The surface that this nanobody covers on its target, a DUF3846 domain-containing protein from Eubacteriales, is made of a short helical stretch, exposed strands and neighbouring loops, with acidic side chains scattered among nonpolar ones. All structures and outcomes described here are computed predictions, untested by experiment.

Target sequence: MSKIKVLVVEPNRNPYVKEIRPTLKEEQKIVGGLIEPVDLDENGEIVLICNEKGKVNRMQPNRYVPQIEDTVFGTFFLCGGEGEDFSSLSGQQIFYFRNYFAVGNPLDIGKGRSSCR

Starting nanobody: QVQLQESGGGLEQAGDSLRLSCAASGLTLSTSSMGWFRQAPGKEREFVAYIRWSGSKTYYTNSVKGRFTISRDNAKNTVYLQMNSLKPEDTAVYYCARAPHPFFSPNPDDYDYWGQGTQVTVSS

Residues are numbered sequentially along each chain, without an antibody numbering scheme. Mutated residues belong to the binder, and their contact partners to the target. Each mutant is made from, and compared with, the best design so far, called the baseline.

Arginine in place of His101, in CDR3, appears in the model to boost binding. The histidine hydrogen-bonds to Glu27 and the backbone of Pro22 and rests against Thr23, Leu24 and Phe86. Arginine keeps the Pro22 bond and Leu24 contact and forms salt bridges with Glu27 and Asp85. Its length and positive charge plausibly outweigh the losses, including the bond from the binder's Trp53 to the Pro37 backbone. This mutant becomes the baseline.

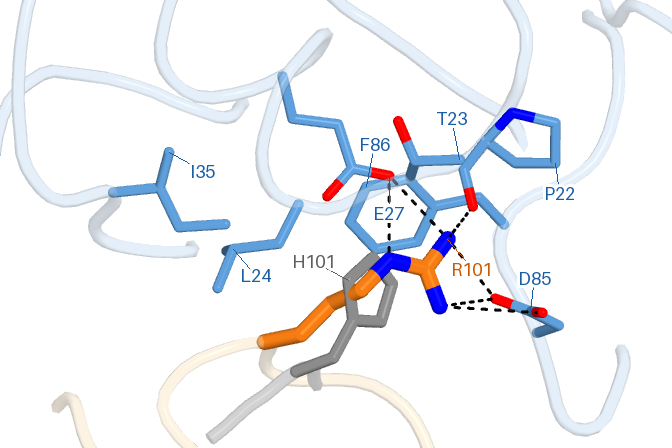
Arginine (orange, new side chain) in place of His101 (gray, old side chain), with target residues in blue, including Pro22, Leu24, Glu27 and Asp85. In every panel, a dashed line is a polar contact in that particular model; the text follows the consensus of the predictions, so the two can differ.

With tyrosine in place of Ser54 and leucine in place of Phe103, the model indicates greatly impaired binding. In the baseline, Ser54 of CDR2 hydrogen-bonds to Asp39, while Phe103 of CDR3 lies against Val47, Gly81, Glu84, Asp85 and Phe86. The mutant cannot be placed reliably on the target, and this result alone cannot separate the two mutations.

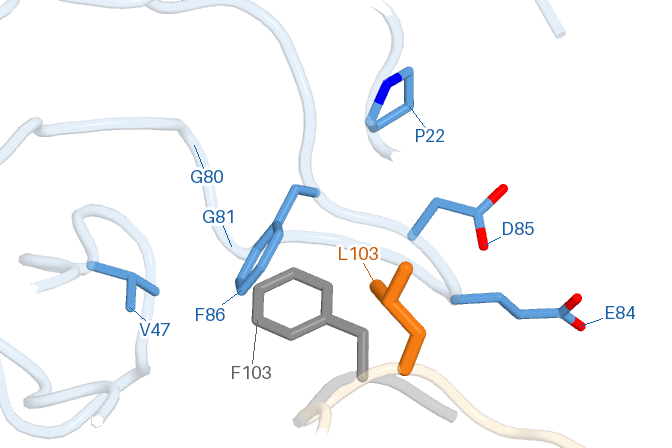
Leucine in place of Phe103, with the target's Val47, Gly81, Glu84, Asp85 and Phe86.

Tyrosine in place of Ser56 is predicted to be highly detrimental to binding. This CDR2 serine also hydrogen-bonds to Asp39, and the mutant has no dependable binding arrangement. A bulky ring may not fit where a small hydroxyl side chain does.

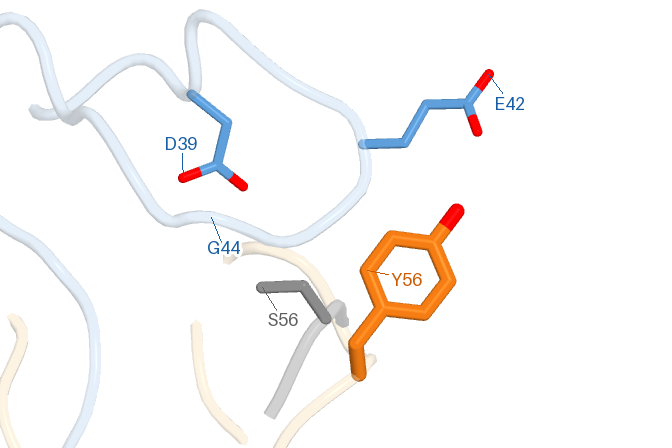
Tyrosine in place of Ser56, near the target's Asp39, Glu42 and Gly44.

The calculations indicate that isoleucine in place of both Phe103 and Phe104 disfavors complex formation. Ile103 retains only the Asp85 contact, whereas Ile104 preserves the phenylalanine's packing and backbone hydrogen bond with Glu84. The binder's Arg52 and Tyr59 lose their bonds to the Gly83 backbone, suggesting a looser hold on that loop, though neither mutation is isolated.

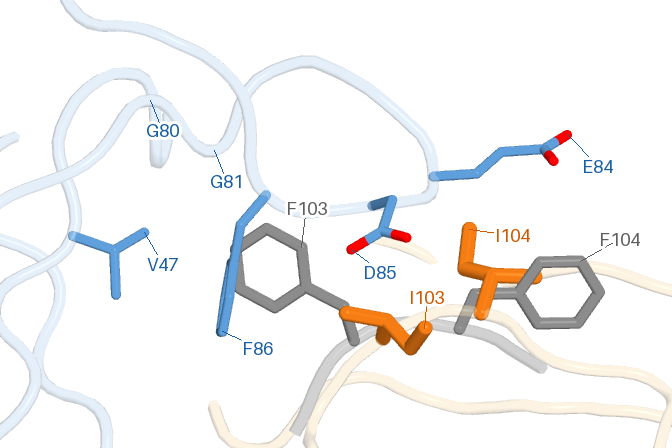
Isoleucine in place of Phe103 and Phe104, with the target's Val47, Glu84, Asp85 and Phe86.

Tyrosine in place of Phe103 yields a binder expected to grip the target less firmly than the baseline. Its position on the target is uncertain, so new contacts cannot be read. The added hydroxyl may be hard to accommodate where the ring meets Val47 and Phe86.

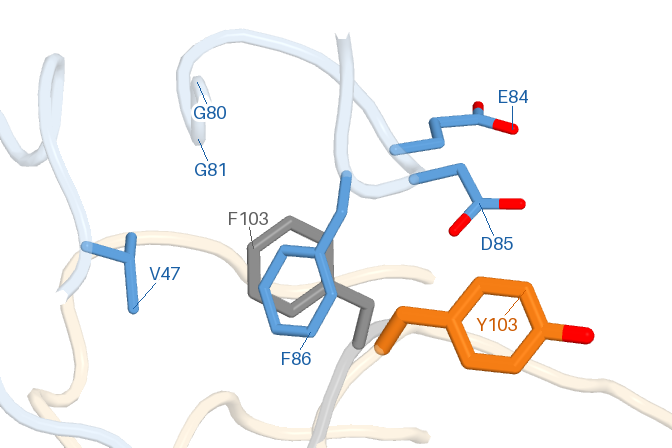
Tyrosine in place of Phe103, with the target's Val47, Gly81, Asp85 and Phe86.

Histidine in place of Tyr59, together with leucine in place of Phe103, appears in the model to boost binding greatly. Tyr59, in CDR2, bonds to the Gly83 backbone and leans on Glu84; histidine instead hydrogen-bonds to Glu84. Leu103 touches only Asp85 and Phe86, and the binder's Phe104 loses its close hold on Glu84. These contacts do not readily explain so large a gain, and neither mutation can take sole credit. Leucine is evidently acceptable here, casting suspicion on Tyr54 in the earlier pair. Both mutations enter the baseline.

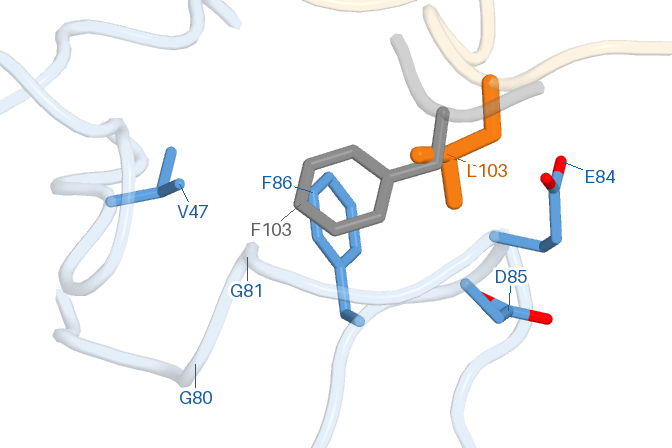
Leucine in place of Phe103, with the target's Glu84, Asp85 and Phe86.

For glycine in place of Arg101, the model indicates severely impaired binding and finds no trustworthy placement. Glycine can supply neither the salt bridges to Glu27 and Asp85 nor the packing against Thr23 and Leu24, and it may also make CDR3 more flexible.

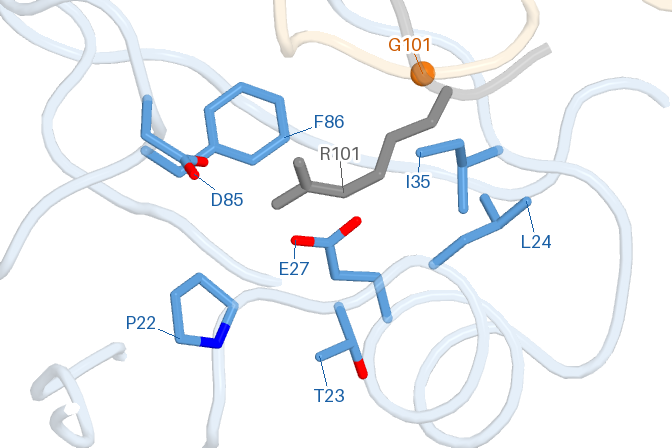
Glycine in place of Arg101, laid onto the earlier design's pose, with the target's Thr23, Leu24, Glu27 and Asp85.

Glutamate in place of Pro100 is predicted to be beneficial for binding. The CDR3 proline only grazes Leu24 and Ile35, while glutamate settles against Leu24; the binder's Ser54 loses its bond to Asp39. No salt bridge to the target appears, so the gain may come from glutamate's methylene groups or a less constrained backbone. The mutation is carried forward.

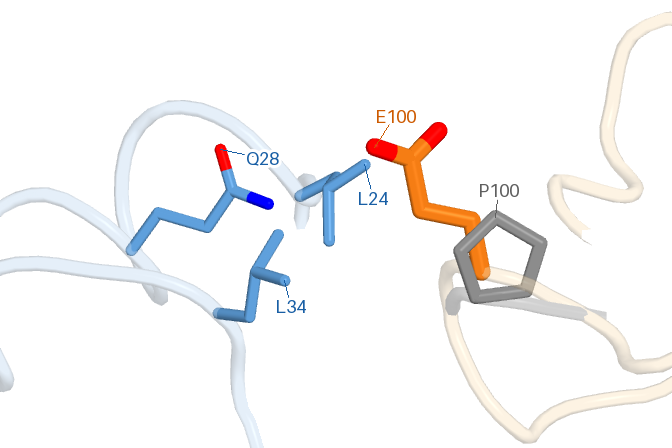
Glutamate in place of Pro100, with the target's Leu24, Gln28 and Leu34.

The calculations indicate that valine in place of His59 disfavors complex formation. The hydrogen bond to Glu84 disappears, valine finds no lasting partner, and the binder's Lys57 slips off Gly83. The position seems to need a polar side chain that reaches the acidic loop.

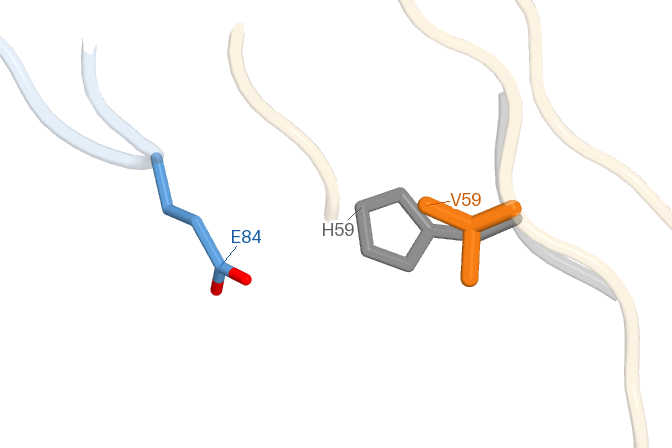
Valine in place of His59, with the target's Glu84.

Isoleucine in place of Thr31, with threonine in place of Pro102, yields a binder expected to grip far less firmly. In CDR1, Ile31 touches Glu36 and Glu52 but cannot make threonine's hydrogen bond to Glu36. Thr102 keeps proline's contact with Pro37 but loses Ile35. The binder's His59 bond to Glu84 and Arg98 salt bridge to Glu52 also vanish. Either mutation could be responsible.

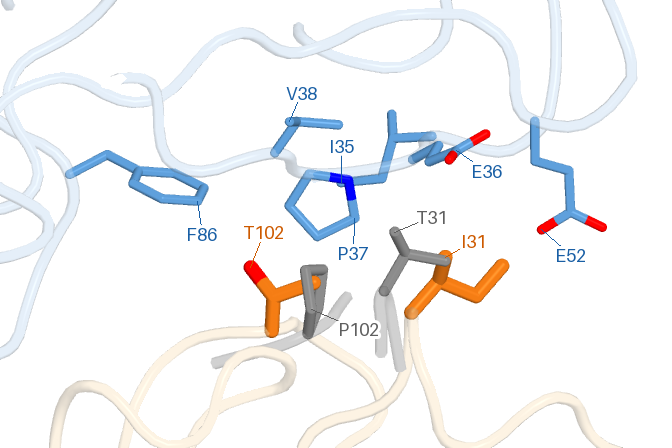
Isoleucine in place of Thr31 and threonine in place of Pro102, with the target's Ile35, Glu36, Pro37 and Glu52.

Asparagine in place of Arg98, with isoleucine in place of Leu103, appears in the model to compromise binding. Ile103 keeps leucine's contacts with Asp85 and Phe86, but the shorter, neutral Asn98 in CDR3 gives up the salt bridge to Glu52. That loss is the likelier cause, although the pair leaves this unproven.

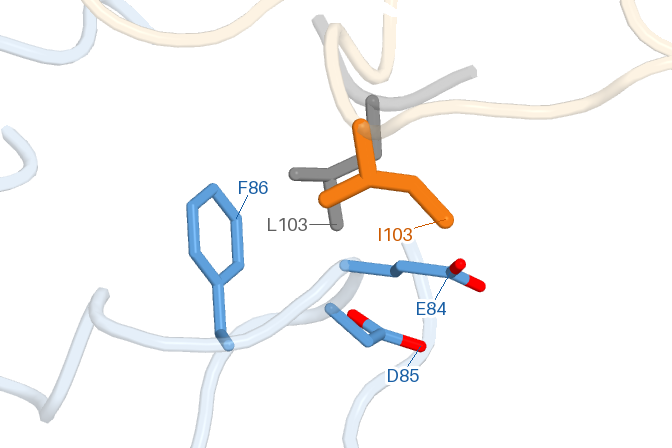
Isoleucine in place of Leu103, with the target's Glu84, Asp85 and Phe86.

For glutamate in place of Arg101, the model indicates greatly impaired binding. The salt bridges, Pro22 bond and packing are lost, and a negative charge now sits close to Glu27. Repulsion probably compounds the missing attraction.

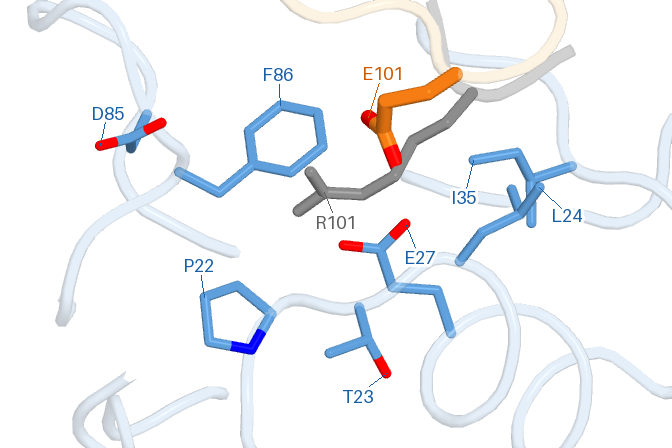
Glutamate in place of Arg101, with the target's Pro22, Leu24, Glu27 and Asp85.

Glycine in place of Arg98 is predicted to be highly detrimental to binding. The salt bridge to Glu52 goes, as do the binder's bonds from Thr31 to Glu36 and Arg52 to Gly83. New bonds from CDR2 to Asp39 do not compensate. Since asparagine brings a milder penalty, albeit in a pair, glycine may also unsettle the base of CDR3.

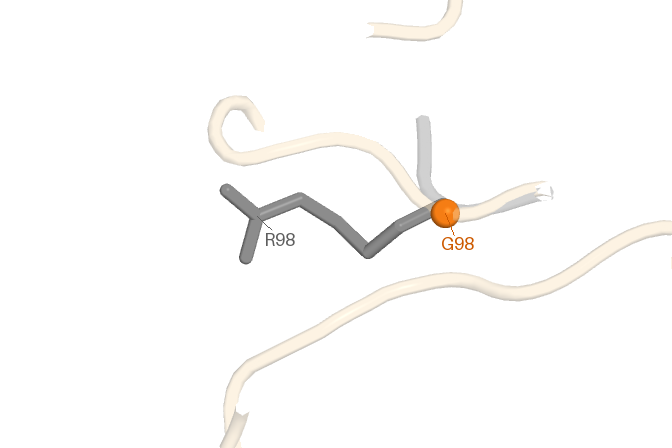
Glycine in place of Arg98, with the old binder laid onto the new pose and no target residue close enough to draw.

The calculations indicate that methionine in place of Arg101, with tyrosine in place of Leu103, strongly disfavors complex formation. No reliable arrangement emerges. Methionine is long but lacks the charge for Glu27 and Asp85, and tyrosine, replacing leucine against Asp85 and Phe86, is unfavorable in the earlier single mutant, so both may contribute.

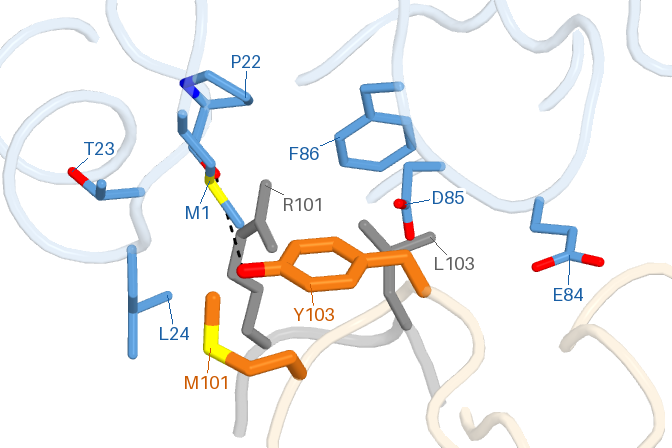
Methionine in place of Arg101 and tyrosine in place of Leu103, with the target's Pro22, Leu24, Asp85 and Phe86.

Proline in place of Phe104 yields a binder expected to grip far less firmly. Both residues merely brush Glu84, so direct contact does not explain the result. Proline may distort CDR3 and shift the binder, consistent with its Thr31 losing the bond to Glu36 and its Arg52 and Lys57 leaving Gly83.

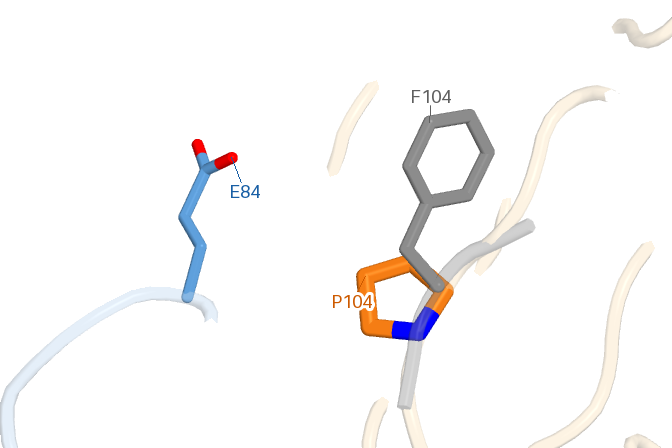
Proline in place of Phe104, with the target's Glu84.

The best design overall carries His59, Glu100, Arg101 and Leu103. It is predicted to bind far better than the starting nanobody, through a confidently modelled interface.

Final nanobody: QVQLQESGGGLEQAGDSLRLSCAASGLTLSTSSMGWFRQAPGKEREFVAYIRWSGSKTHYTNSVKGRFTISRDNAKNTVYLQMNSLKPEDTAVYYCARAERPLFSPNPDDYDYWGQGTQVTVSS

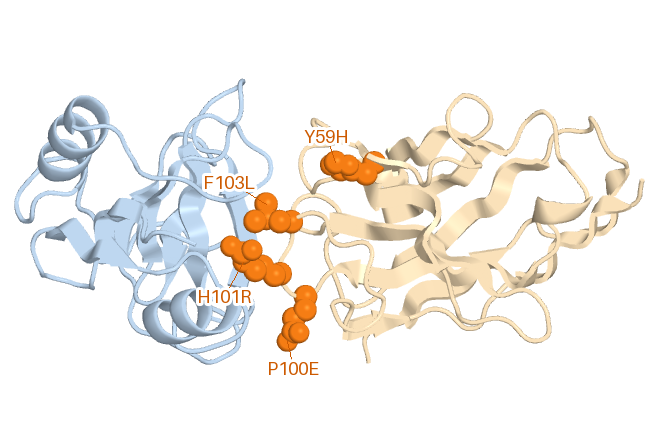
The whole final complex, with the target pale blue, the binder pale orange and side chains that differ from the start as orange spheres.

The predictions favor a binder that meets this target's acidic residues with positive charges and hydrogen-bond donors: Arg101 for Glu27 and Asp85, Arg98 for Glu52, His59 for Glu84 and, less directly tested, Thr31 for Glu36. The binder's Glu100 lies against Leu24, Pro102 against Ile35 and Pro37, and a moderately sized, nonpolar Leu103 against Asp85 and Phe86. Arg52, Trp53 and Lys57, never varied, hold the target's strand around Asp39 and the loop from Gly81 to Gly83. The predictions argue against removing either CDR3 arginine, an acid at binder position 101, valine at 59, proline at 104, and tyrosine at 56, 103 and probably 54.